# Mutating a minibinder against an SCP2 sterol-binding domain-containing protein

The target is an SCP2 sterol-binding domain-containing protein from a Deltaproteobacteria bacterium.

Target sequence: MSTKEEFTDRIFKLIQPSLRVLPRWLEAIGAGVIISTVVEENPELKEELKELGGRVFLFEARDIEKRFYLIIEEEGQIKVLPHWPSPPDVTMRGDIKTLFDLFTGREDADTVFFSRKLEISGDTASAVHLKNILASIY

Starting binder sequence: ESDLEAFEEAFAENVGGDEDLLEKYEELAEEYDELEEEGYDPEDYLEAYDKGEDFFLEVLRKAQ

Folding the sequences together gives this model.
């Protein structure tokens, strides 16, 4: 079996609903695309995110046991990666649905932060700043 | 969640029959494997993200 056939077999496996398996880098990129879409649809959000430019947030989705590094760039753009070579500024731990709902505005940021759905460590001032930005937009 | 499911379906339908997309996927997978194992600079990670984003969007666009 050729290397190309092995790759094709892996892709074929991904189309089975009960075996929805993606490489971690692709999952992180997908999260980044979702967040970037929200940011670009909300210019006020992008402008306010500049205040956190240069910050790196580590989001740990404890229910799926995965980690996502969220990098906020100087112009308010967000990139998401499965790994990062330096310690994050802030770590936030919660279920993947909680994290998704937070960034897409499906749940109120104050409710998420104060309902004990998140565990926050590190630069908590930056975490509160992000919460205030999200709350002000939605 | 829902975007990932849409991507998975588009990935299966478009990449399996598209040699250019298959080649891009294989190159990205190898690049990310190396980043995980070797611990490169932030700039290398951000460049890999940009390539991954372009690939992801290309797959989704072809599904439309």
């Amino acid at each position: 079996m050729s290397t190309k056939e092995e790759f094709t077999d892996r892709i074929f496996k991904l189309i089975q609903p009960s075996l929805r398996v993606l490489p971690r880098w692709l999952e992180a990129i997908g999260a980044g695309v979702i967040i970037s879409t929200v940011v670009e649809e909300n210019p006020e959000l992008k402008e306010e995110l500049k205040e956190l430019g240069g910050r790196v947030f580590l989001f740990e989705a404890r229910d799926i046991e995965k980690r996502f590094y969220l990098i906020i760039e100087e112009e308010g753009q967000i990139k998401v990666l499965p790994h990062w070579p330096s310690p994050p500024d802030v770590t936030m731990r919660g279920d993947i649905k909680t994290l998704f709902d937070l960034f897409t505005g499906r749940e109120d940021a104050d409710t998420v932060f104060f309902s004990r759905k998140l565990e926050i460590s590190g630069d908590t001032a930056s975490a509160v700043h992000l919460k205030n930005i999200l709350a002000s937009i939605y | 969640e829902s975007d990932l499911e849409a991507f998975e379906e588009a990935f299966a339908e478009n990449v399996g029959g598209d040699e250019d997309l298959l080649e891009k996927y294989e190159e990205l997978a190898e690049e990310y494997d190396e980043l995980e194992e070797e611990g490169y600079d932030p700039e290398d990670y951000l460049e890999a993200y940009d390539k991954g984003e372009d690939f992801f969007l290309e797959v989704l666009r072809k599904a439309q």

Every structure and every verdict on binding here comes from computation, and none is measured.

1. What does E30→T do in the binder's second helix? Prediction: It is tolerated, with no clear gain, so the starting design remains the best design so far. Neither glutamate nor threonine makes a lasting contact with the target, which may explain the indifference. The binder does shift, parting its F56 from target I29 and its L57 from target V33.

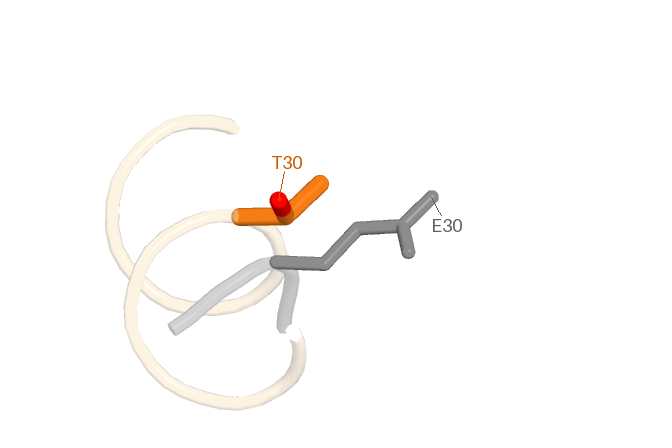
E30→T, with no target residue near enough to draw; close-ups show the old side chain in gray, the new one in orange and target residues in blue. Only one of the repeated predictions is pictured each time, with dashes for its possible hydrogen bonds; the text counts only contacts that most of the models share.

2. How does G52→V, in the third helix, affect binding? Prediction: The variant is expected to be a weaker binder and is dropped. Glycine only grazes target I29, and with valine the binder cannot be placed reliably. A branched side chain may crowd a spot where the helix passes close to the target.

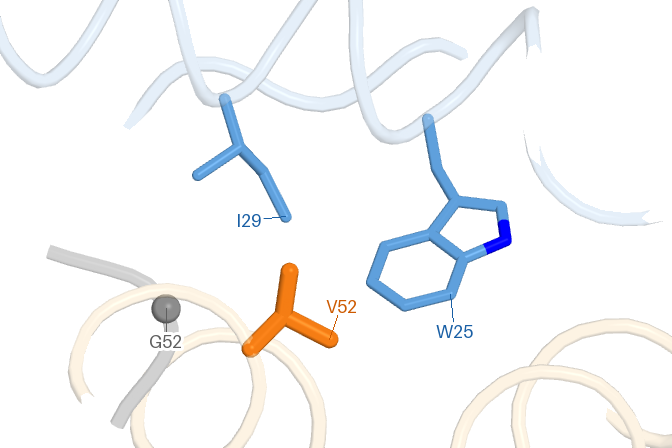
G52→V beside target W25 and I29.

3. What follows from A29→E + P42→L + F56→M? Prediction: The combination comes out behind. Beforehand, binder A29 brushes target W25, binder P42 rests on target W84 and P85, and binder F56 lies against target L26, I29, G30 and V33. Afterward there is no dependable model of the complex. Losing an aromatic ring from that nonpolar patch is a plausible cause, but the step cannot single out any mutation.

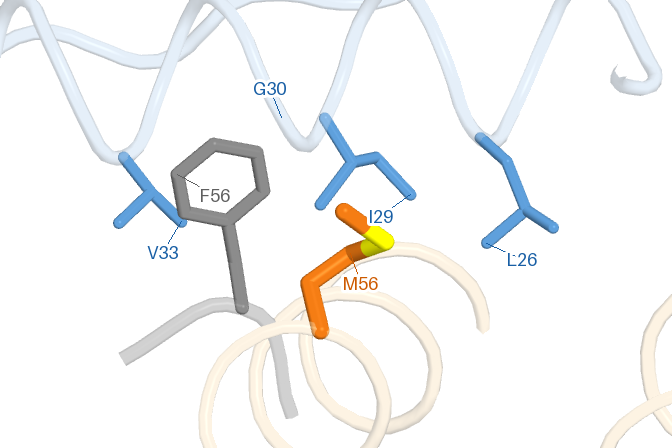
F56→M with target L26, I29, G30 and V33.

4. Does L22→M in the second helix make a difference? Prediction: Affinity is expected to stay about level, and the mutation is not kept. Neither side chain holds a contact with the target. Elsewhere, binder Y25 reaches target P23 and binder Y45 reaches target L81, so added contacts do not necessarily bring a predicted gain.

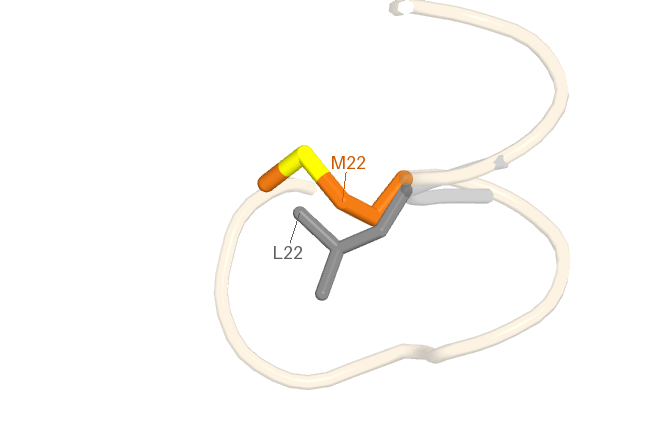
L22→M, with the old binder overlaid on the new pose and no target residue within drawing range.

5. What happens when Y32→F removes a hydroxyl from the second helix? Prediction: Predicted affinity increases, and this becomes the best design so far. Tyrosine leans on target W25, while phenylalanine keeps that contact and adds target L81 and P82. Binder Y25 also meets target P23. These neighbors are largely nonpolar, so they probably suit a plain ring better than one bearing a hydroxyl, which is costly to bury without a hydrogen-bond partner.

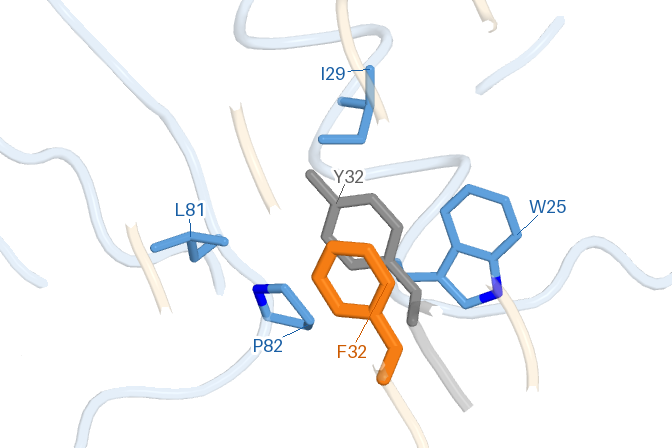
Y32→F among target W25, I29, L81 and P82.

6. How does the design fare with A29→D + Y45→F + L46→A? Prediction: This is a predicted loss. At binder position 29, a nonpolar contact with target W25 becomes a hydrogen bond. The ring at 45 keeps target L81 and W84 but trades H83 and P85 for K79, and alanine at 46 gives up leucine's contacts with target K79 and W84. The binder shifts: its F32 leaves target L81 and P82 for I29, and its Y40 finds target L81 and the H83 backbone. The new contacts apparently do not repay the lost ones, though no mutation can be blamed alone.

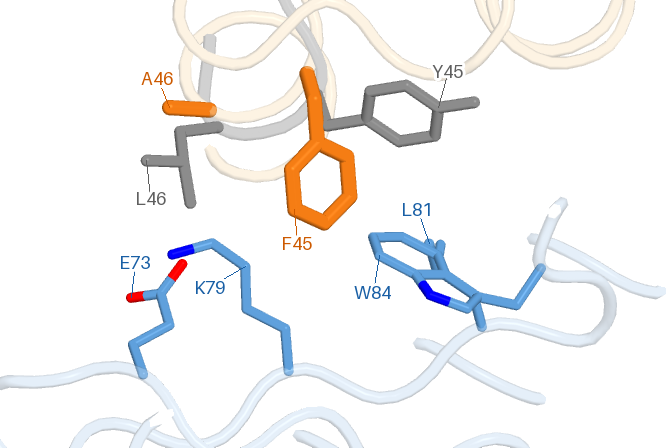
Y45→F + L46→A near target E73, K79, L81 and W84, with the old binder overlaid on the new pose.

7. What is the effect of F56→T in the third helix? Prediction: Predicted affinity decreases sharply. In the best design so far, the phenylalanine spans target I11, L26, I29, G30 and V33, whereas the threonine variant has no convincing placement. Threonine is small, polar and less at home in a helix, and it probably cannot cover this broad hydrophobic patch.

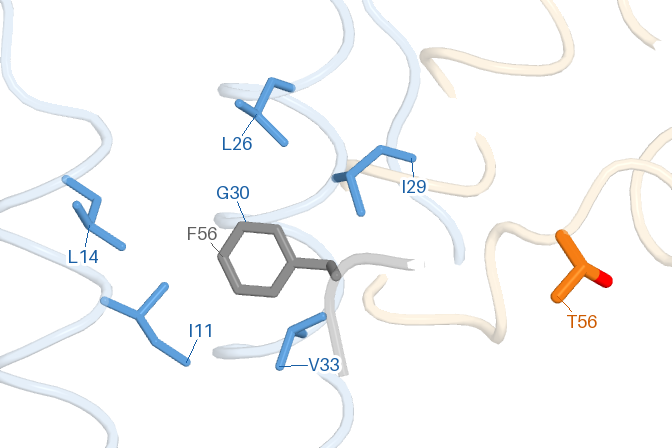
F56→T overlaid on the earlier design's pose, with target I11, L14, L26, I29, G30 and V33.

8. Does it matter if E5→Q removes a charge from the first helix? Prediction: The variant comes out about even and is set aside. Neither residue engages the target, so the charge seems to matter little. Binder F32 slips away from target P82 without an evident cost.

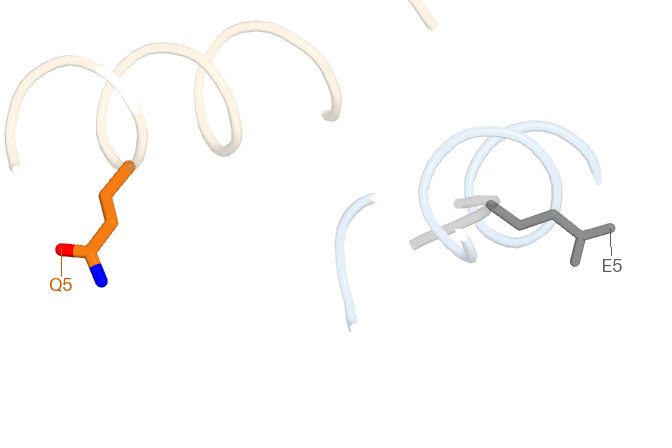
E5→Q, with the old binder overlaid on the new pose and no target residue close enough to show.

9. What about A63→Y, near the end of the third helix? Prediction: It is predicted to be tolerated, leaving the best design so far unchanged. Like alanine, the larger ring finds no stable partner on the target, so its extra surface seems to go unused. Elsewhere, binder E36 loses its hydrogen bond to target H83.

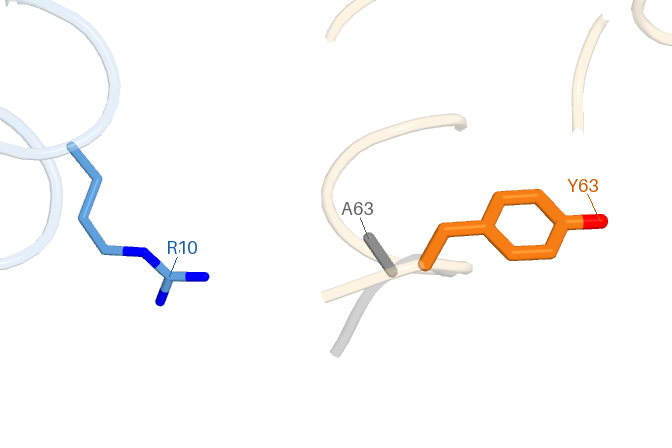
A63→Y near target R10.

10. And Q64→Y, at the binder's C terminus? Prediction: This variant comes out behind. Neither glutamine nor tyrosine stays in touch with the target. Binder F32 loses target P82 and binder Y49 loses target G32, but the contacts do not explain how a mutation at the chain's end has this effect.

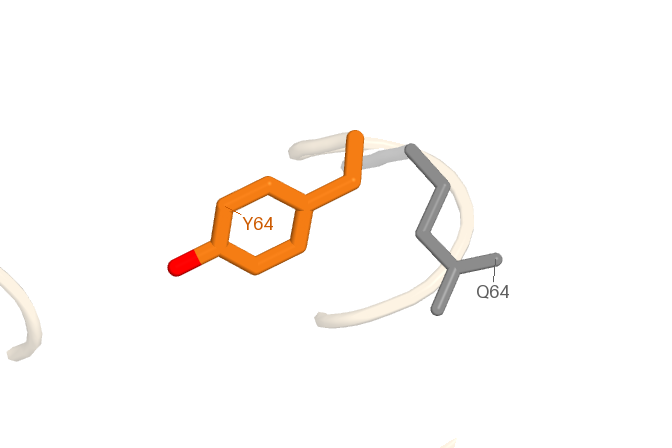
Q64→Y, with the old binder overlaid on the new pose and no target residue near enough to appear.

11. What comes of Y45→H in the third helix? Prediction: It is predicted to be advantageous and joins Y32→F in the best design so far. Tyrosine contacts target L81, H83, W84 and P85, while histidine retains only W84 and P85. The smaller polar ring may fit more comfortably against this target loop, although the contacts alone do not account for the gain.

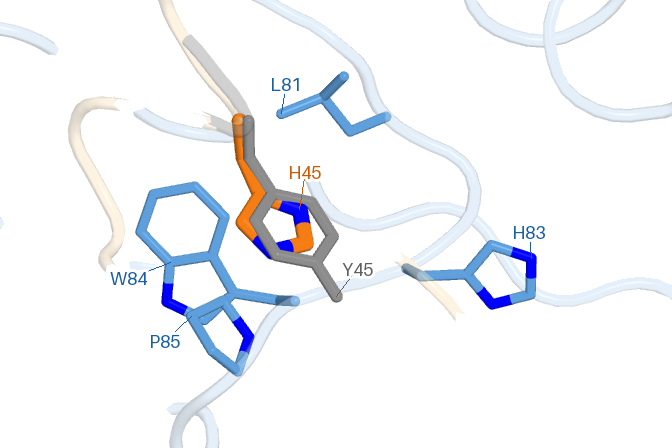
Y45→H with target L81, H83, W84 and P85.

12. How does E1→Q + E5→Q + P42→G compare? Prediction: The variant is expected to be a stronger binder, and all three mutations are carried forward. Binder position 1 loses a faint touch on target I34 and F100, and position 5 still has no partner. Glycine at 42 only skims target W84 and P85, where proline sits firmly, and binder H45 gains a hydrogen bond to the backbone of target H83. Removing the proline may let the histidine settle against the loop. The credit remains uncertain, however, since only E5→Q has been tried alone, with no clear effect on an earlier design.

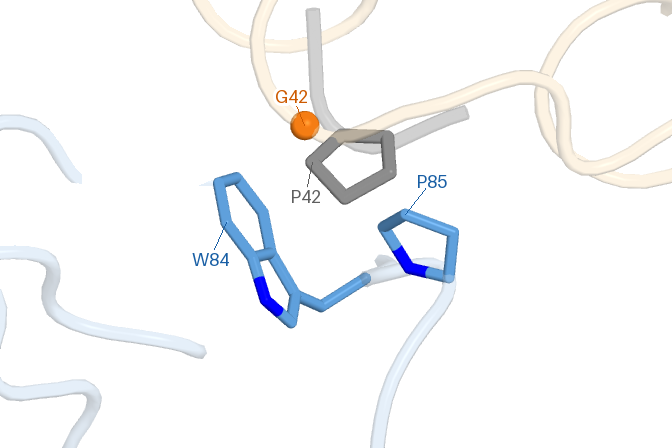
P42→G beside target W84 and P85.

13. What does D50→Y do in the third helix? Prediction: It brings a large predicted loss. Aspartate forms a salt bridge with target K79, which tyrosine hardly reaches. The binder also moves, separating its A29 from target W25 and its F32 from target L81 and P82. The charge pair probably helps hold the binder in register, a job the neutral ring does not take over.

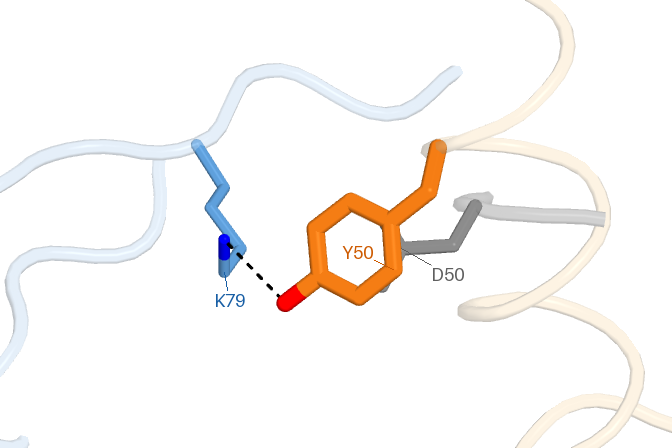
D50→Y next to target K79.

14. How does the second helix's E36→I turn out? Prediction: Predicted affinity decreases. Glutamate both lies against target H83 and hydrogen-bonds to it, while isoleucine can only lie against it. Binder H45 loses its bond to the H83 backbone too, binder F11 leaves target L26, and binder F32 exchanges target P82 for I29. This target histidine appears to favor polar partners.

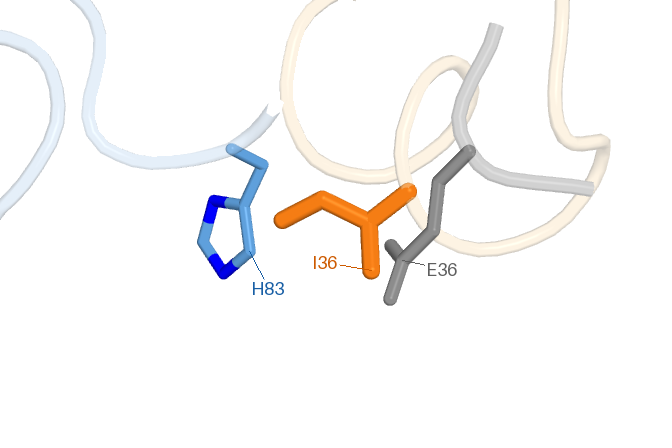
E36→I beside target H83.

15. Where does F32→L + G52→D + Q64→M leave the design? Prediction: It falls far behind the best design so far, with no trustworthy bound arrangement. Leucine replaces the ring that touches target W25, L81 and P82, aspartate puts a charge near nonpolar target I29, and position 64 has no firm contact to lose. The first two look chemically unfavorable, but other single mutations at both 52 and 64 also come out behind, so any of the three may contribute.

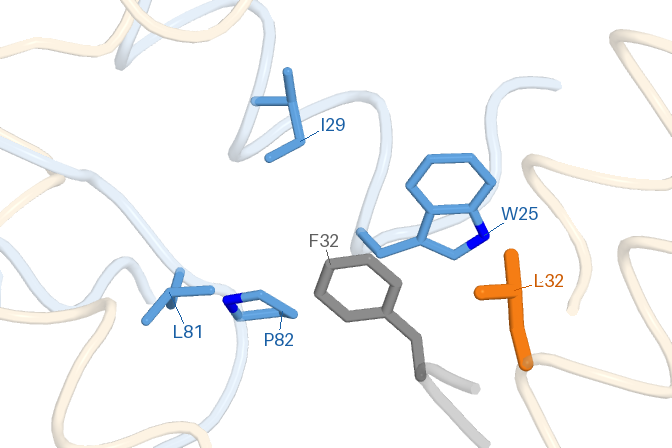
F32→L overlaid on the earlier design's pose, with target W25, I29, L81 and P82.

16. What results from F32→M + Y40→L + E53→W? Prediction: The set is predicted to be severely damaging and is not kept. Beforehand, binder F32 rests on target W25, L81 and P82, the binder's loop residue Y40 grazes target P85, and its E53 lightly touches target I29, V33 and S36. The variant cannot be positioned with confidence. Flexible methionine may be a poor substitute for a flat ring, or tryptophan may be too bulky, but these effects cannot be separated.

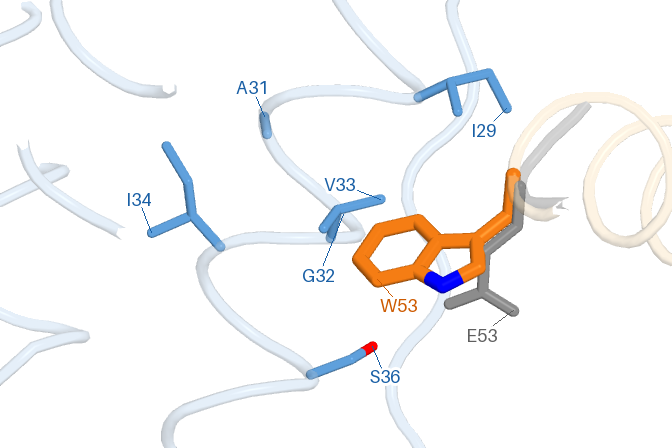
E53→W overlaid on the earlier design's pose, with target residues including I29, V33 and S36.

The best design overall comes from step 12 and carries E1→Q + E5→Q + Y32→F + P42→G + Y45→H. It comes out far ahead of the starting design in the prediction, with a confidently modelled interface.

Final binder sequence: QSDLQAFEEAFAENVGGDEDLLEKYEELAEEFDELEEEGYDGEDHLEAYDKGEDFFLEVLRKAQ

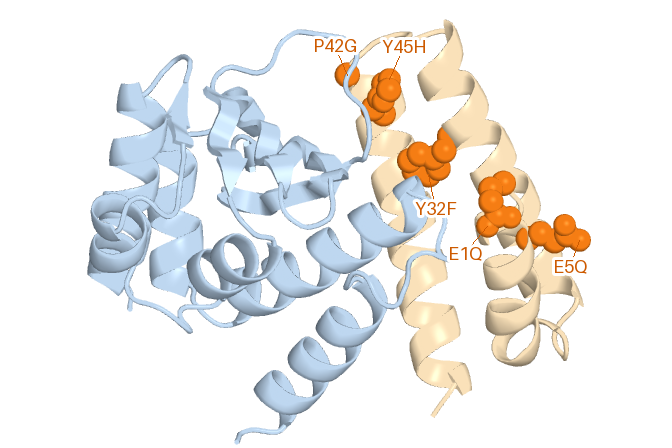
The whole final complex, with the target in pale blue, the binder in pale orange and side chains that differ from the start as orange spheres.

What does this target want from a binder? The predictions favor large nonpolar side chains against its helices. Binder F56 covers target I11, L26, I29, G30 and V33, supported by binder F11, F55, L57 and L60. Binder Y25, L28, A29 and F32 gather around target W25, with phenylalanine preferred to tyrosine at 32. Binder L46 and Y49 extend the interface onto the target strand around K79, though neither is tested alone.

Along that strand and the following loop, the predictions favor polar partners: aspartate at binder position 50 for target K79, and glutamate at 36 and histidine at 45 for target H83. Glycine at 42 is favored only as part of a combination. They disfavor a small polar residue at 56, uncharged hydrophobic replacements at 36 or 50, tyrosine at 64, and valine, or probably other added bulk, in place of glycine at 52.